# Mutating a minibinder against a UPF0033 domain-containing protein

The target was a UPF0033 domain-containing protein.

Target sequence: MLKRKRVLSLANKVVDARGRSCPEPVMMTKVALETSSPPIEVLVDNEVAKENVTRFAKSKGFQVKVTEYDEEFKLEIV

Starting minibinder: SMREVYERFKKFAEKNPEYSIYAEFFKFLIEEGPELEYFKRNAEQFKDKPEVYKFFKELIEVLEREQ

Predicted structure:
Amino acid sequence: MLKRKRVLSLANKVVDARGRSCPEPVMMTKVALETSSPPIEVLVDNEVAKENVTRFAKSKGFQVKVTEYDEEFKLEIV
Amino acid sequence: SMREVYERFKKFAEKNPEYSIYAEFFKFLIEEGPELEYFKRNAEQFKDKPEVYKFFKELIEVLEREQ
């Protein structure tokens, strides 16, 4: 029987960029991608940060899955 | 040109290291492929930082001319 909590915690690194001002979320993501392998999870709390981080990760050849919750976003970079 | 605007800001950031993070961000925005509305959305994030906002407005002016 597989434990649900282990499936939910598949990221090698979680970057919590909520409350950070532009362009910190992108720069934190850049550092994470340089120092860890996907899957990487990035948390942001606004649309501009979501767009910037998504575009950055895609420009580096990764795929991004976005989950929105109460105007916060979870970006799964793979 | 957008490169000339970027190079001017990069020199400013070399003399003012607290601005280096914005120089890296400008480089990313330019390399991503300049889209006018995308630059405008990002510029709005810097209204409280006059030195950064000024360079954003210059980038946008170049894009508007080249459209």

Every structure and outcome here came from a computational prediction, and none from an assay.

## Helix 3 and the loop before it

The binder mutation Gln45Ile was predicted to be damaging. Isoleucine lay against the target's Cys22 and Val48, just as glutamine had, so the contacts did not explain the decline.

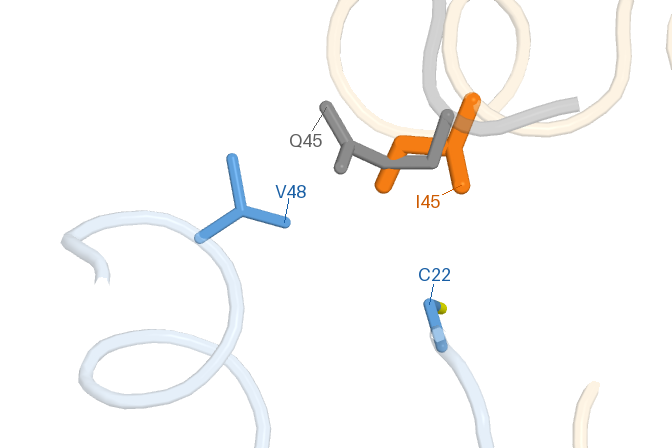
Gln45Ile beside target Cys22 and Val48, with the old side chain gray, the new one orange and target residues blue. Here and below, any dashes link polar atoms that lie close in one sampled model; the discussion ignores those that don't recur across predictions.

Glu35Gly, in the binder's loop, was expected to hurt badly. Glutamate had formed a salt bridge with target Arg55, whereas glycine held no lasting contact. Some new packing appeared elsewhere, but binder Asn42 lost its hydrogen bond to target Asn52. Removing the charge and loosening the loop may both have contributed.

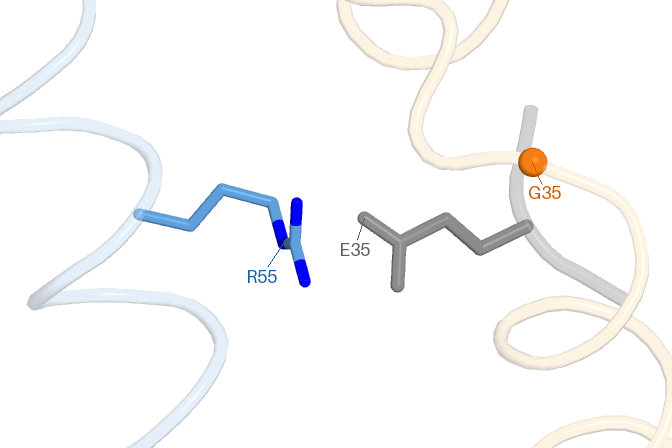
Glu35Gly with target Arg55.

The Arg41Tyr mutant was inferior by the score. Its ring rested on the target's Val48 and Glu51, but arginine's salt bridge to Glu51 was gone, and binder Tyr38 lost some packing. The charge pair was probably worth more than the ring, even though arginine had sat near the like-charged target Arg55.

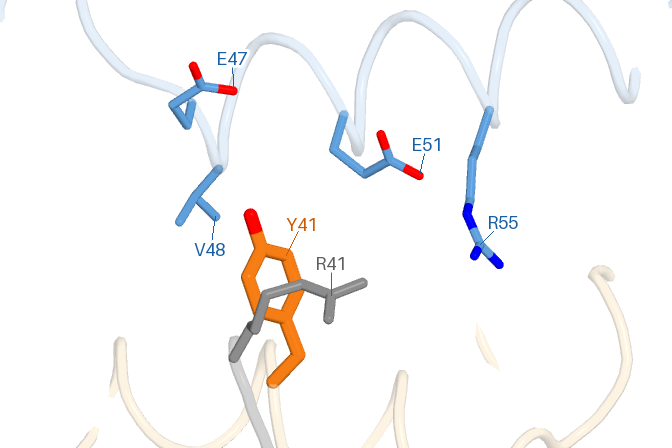
Arg41Tyr with target Glu47, Val48, Glu51 and Arg55.

## Helix 2 and the surface around target Arg55

Phe28Ile, in binder helix 2, was predicted to be advantageous. Phenylalanine had leaned on the target's Arg55 and Phe56, while isoleucine touched Met27 and Phe56. Binder Glu32 also gained a hydrogen bond to the backbone of target Phe56. The smaller, branched side chain may have fitted this hydrophobic patch more closely. This mutant became the parent sequence.

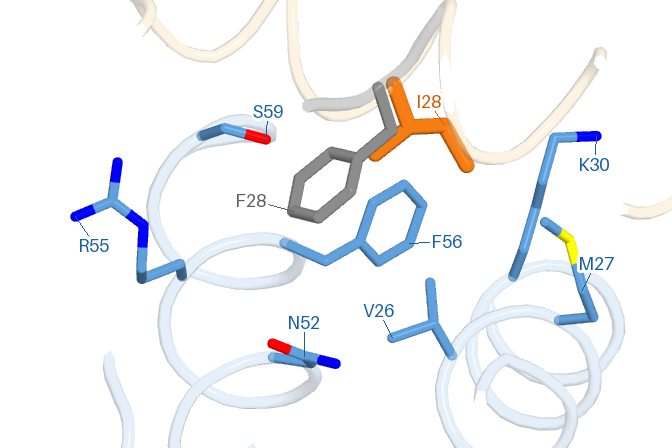
Phe28Ile with target Val26, Met27, Lys30, Asn52, Arg55, Phe56 and Ser59.

Combining Ile21Asp with Tyr38Trp made the binder far less likely to bind, by the model. Ile21 had covered the target's Pro23 and Met27, and Tyr38 had touched Glu51, Asn52 and Arg55. The mutant could not be placed reliably on the target. A charge on a nonpolar patch or an oversized ring could have been responsible, but neither was tested alone.

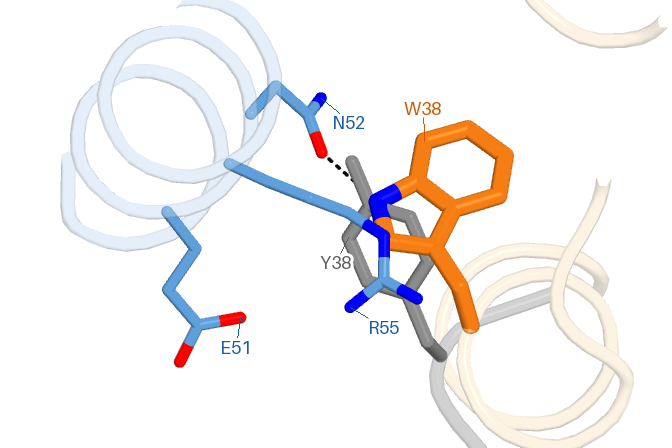
Tyr38Trp with target Glu51, Asn52 and Arg55.

Glu32Ala was predicted to be tolerated, and the parent sequence was retained. Alanine still touched target Arg55 but could not make the hydrogen bond to the target's Phe56 backbone. That bond therefore seemed dispensable, or was offset by new packing from binder Phe25.

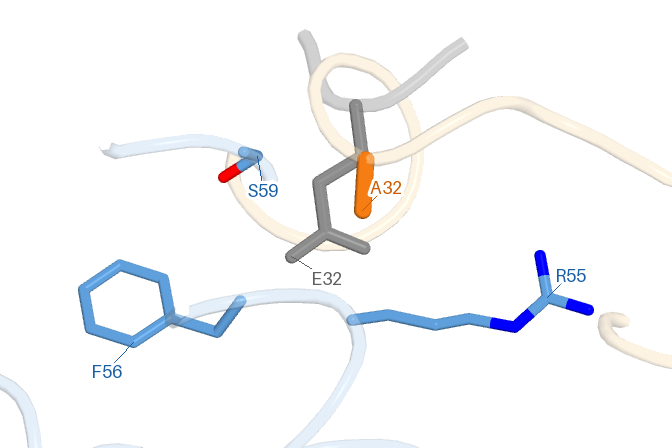
Glu32Ala with target Arg55, Phe56 and Ser59.

The loop mutation Glu35Ile was predicted to be severely harmful. Isoleucine could not replace the salt bridge to target Arg55, and the model found no dependable arrangement for the complex. Glycine and isoleucine differ greatly in size and flexibility, so their shared lack of a negative charge was the simplest explanation.

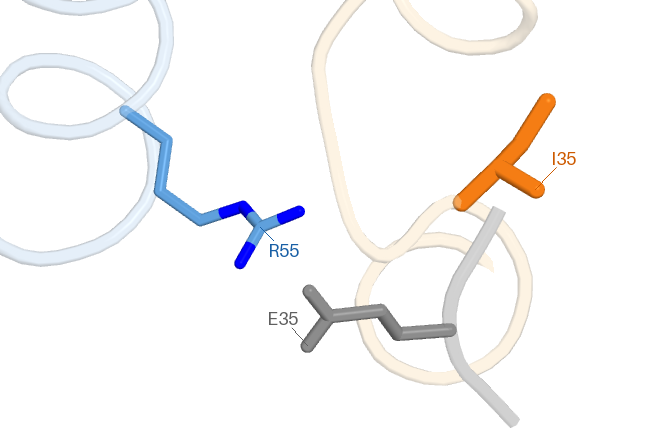
Glu35Ile, laid onto the parent's pose, with target Arg55.

With Glu32Lys, the binder was far inferior by the score. Lysine touched target Ser59, giving up both the Arg55 contact and the hydrogen bond to the Phe56 backbone. Since alanine had been tolerated, the likely problem was a positive charge introduced near target Arg55.

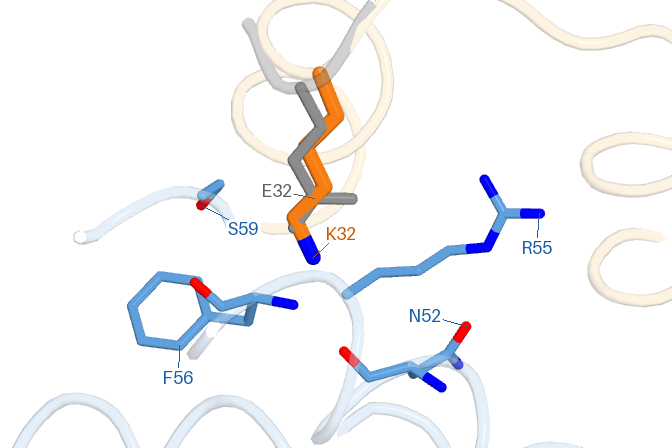
Glu32Lys with target Asn52, Arg55, Phe56 and Ser59.

## The target's Pro23 patch and Glu51 helix

Together, Phe25Leu and Arg41Glu were expected to hurt greatly. Phe25 had spanned the target's Cys22, Pro23 and Met27, and Arg41 had paired with target Glu51. How this mutant would sit remained uncertain. Leucine offers less surface and glutamate could repel Glu51, but the two effects could not be separated.

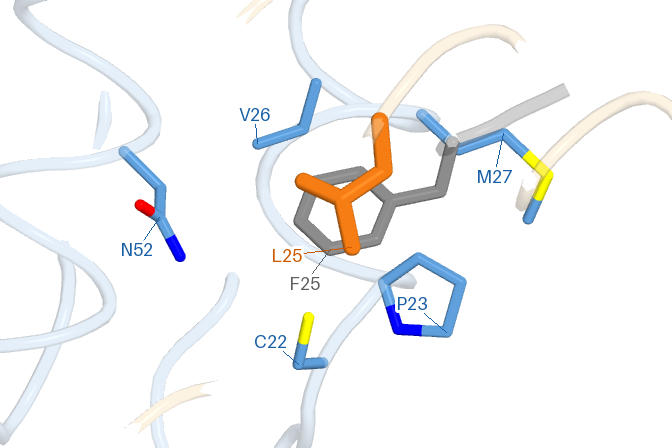
Phe25Leu with target Cys22, Pro23, Val26, Met27 and Asn52.

Tyr38Leu, in binder helix 3, was predicted to be harmless but no improvement, and was not kept. Leucine still touched the target's Glu51 and Arg55 but lost tyrosine's packing and hydrogen bond with Asn52. Binder residues 32 and 33 gained backbone hydrogen bonds to Arg55, perhaps in compensation. The aromatic ring appeared unnecessary.

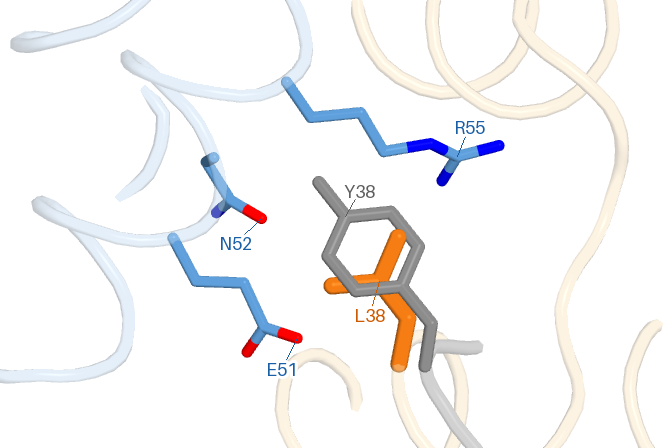
Tyr38Leu with target Glu51, Asn52 and Arg55.

A mutant carrying Ile21Tyr and Glu35Gln was less likely to bind, by the model. Tyrosine kept the contacts with target Pro23 and Met27 and added target Glu24, while glutamine only grazed target Arg55. Losing that salt bridge fitted the earlier results at position 35, although tyrosine may have shared the blame, as binder Phe25 lost touch with Met27.

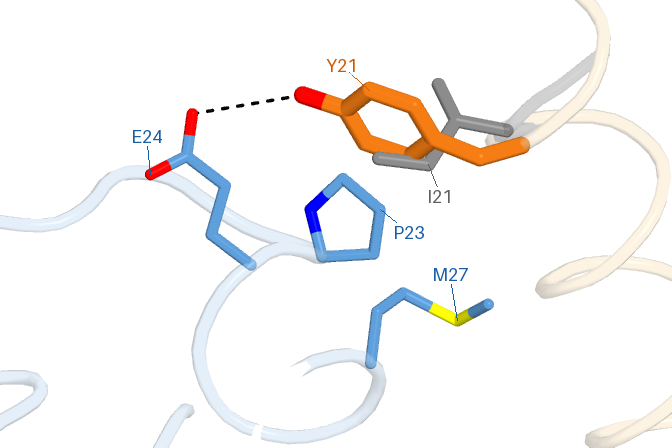
Ile21Tyr with target Pro23, Glu24 and Met27.

The binder mutations Glu24His and Arg41His were jointly predicted to be damaging. His24 lay on target Met27 as glutamate had. His41, shorter than arginine and mostly uncharged, scarcely reached target Glu51, and binder Tyr38 lost its contact there too. The missing salt bridge was a plausible cause, though it was not isolated.

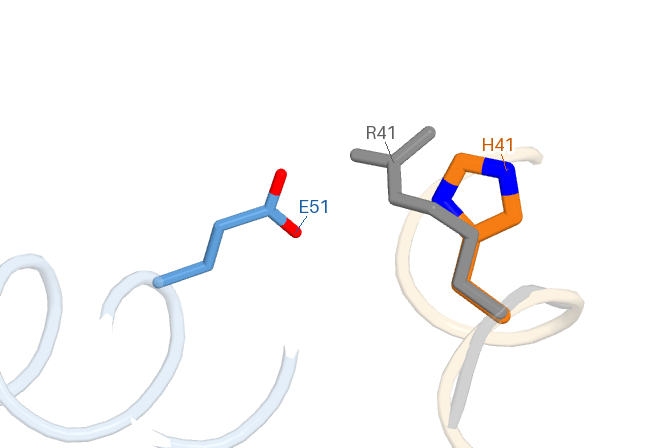
Arg41His with target Glu51.

Pairing Ile21Met with Tyr38Pro was predicted to be helpful. Methionine retained the target's Pro23 and Met27 and also reached target Glu24. Proline gave up tyrosine's contacts, apart from brushing target Arg55, while binder Phe25 gained the target's Val26 and Asn52. A flexible side chain at 21 and less bulk at 38 may have let helix 2 settle better, but neither mutation could be credited alone. Both joined Phe28Ile in the parent sequence.

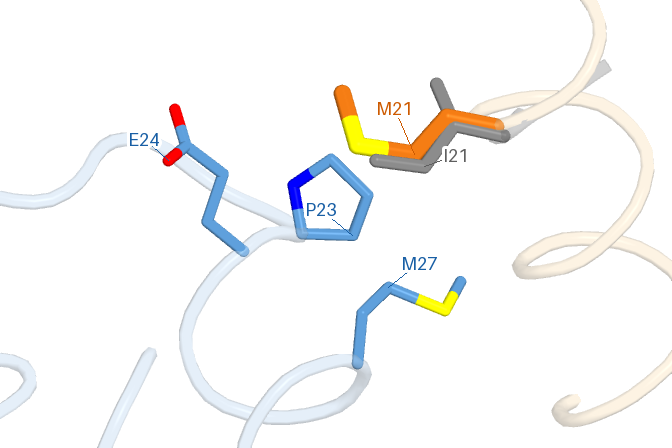
Ile21Met with target Pro23, Glu24 and Met27.

## Around the target's Cys22 loop

Phe46Gly, in binder helix 3, was expected to hurt substantially. The ring had covered the target's Cys22 and Pro23, and glycine made no consistent contact. A new hydrogen bond from binder Gln45 to target Asn46 did not make up the difference. Lost hydrophobic packing was the probable cause, perhaps compounded by glycine weakening the helix.

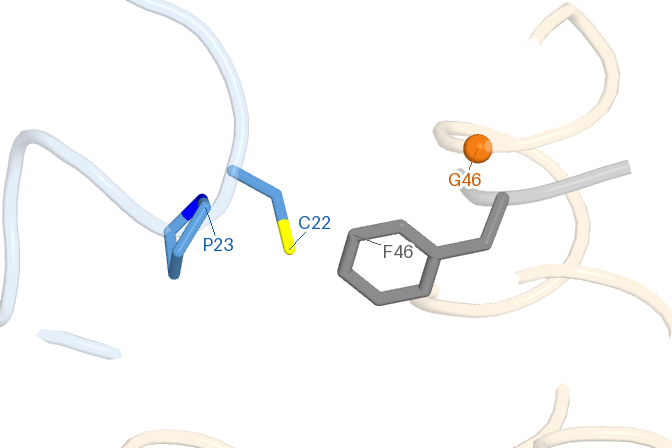
Phe46Gly with target Cys22 and Pro23.

Next door, Gln45Ala was inferior by the score. Alanine touched target Cys22 but no longer reached target Val48. Isoleucine had reached both and still fared worse, so glutamine's particular shape or polar tip may have mattered as well.

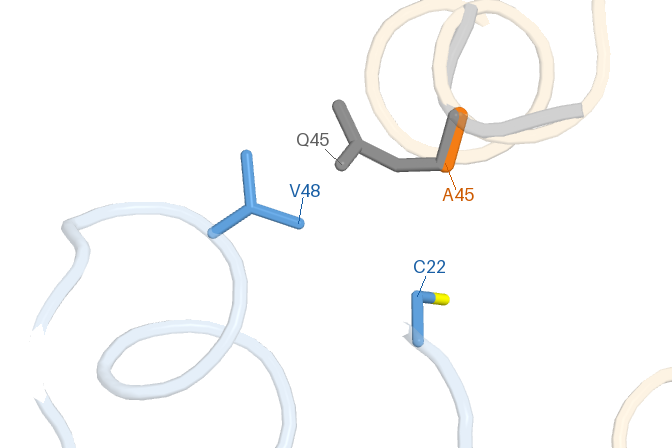
Gln45Ala with target Cys22 and Val48.

The binder mutations Glu24Asn and Phe25Tyr were together predicted to be highly damaging. In the parent sequence, Glu24 had touched target Met27 and formed a salt bridge with target Lys30; asparagine lost the bridge and nearly left Met27. Tyr25 kept the target's Cys22, Pro23 and Val26 and hydrogen-bonded to Asn52, but lost Met27. The lost charge pair, thinner coverage of Met27 or a poorly accommodated hydroxyl could each have contributed.

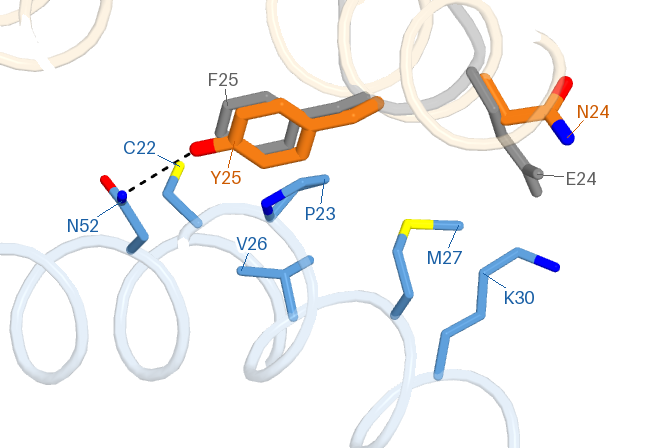
Phe25Tyr and Glu24Asn with target Cys22, Pro23, Val26, Met27, Lys30 and Asn52.

## What the target wants from a binder

The best design carried Ile21Met, Phe28Ile and Tyr38Pro. It was far superior to the starting minibinder by the score, and its interface was predicted with confidence.

Final sequence: SMREVYERFKKFAEKNPEYSMYAEFFKILIEEGPELEPFKRNAEQFKDKPEVYKFFKELIEVLEREQ

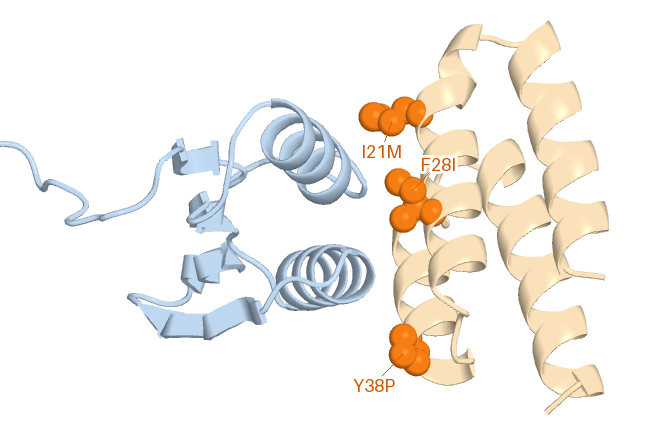
The final complex, with the target pale blue, the binder pale orange and side chains that differ from the start as orange spheres.

The predictions favored hydrophobic coverage of the target's Cys22, Pro23, Val26, Met27 and Phe56. The binder supplied it through Met21, Tyr22, Phe25, Ile28 and Phe46. Single mutations supported isoleucine over phenylalanine at 28 and keeping the ring at 46, whereas the evidence for Met21 and Phe25 came from double mutants.

Around that patch, the predictions favored complementary charges: binder Arg41 against target Glu51 and, less certainly, binder Glu24 against target Lys30. Glutamate was also preferred at binder position 35, although its salt bridge to target Arg55 was no longer a steady contact in the final design. Binder Gln45 suited the surface by target Cys22 and Val48, and binder Asn42, never mutated, hydrogen-bonded to target Asn52. Positions 32 and 38 accepted smaller side chains.

The predictions argued against a positive charge at binder position 32, an uncharged residue at 35, trading Arg41 for a ring, and glycine at 46. Extra hydrophobicity at 45 also did not pay, even with the same contacts preserved.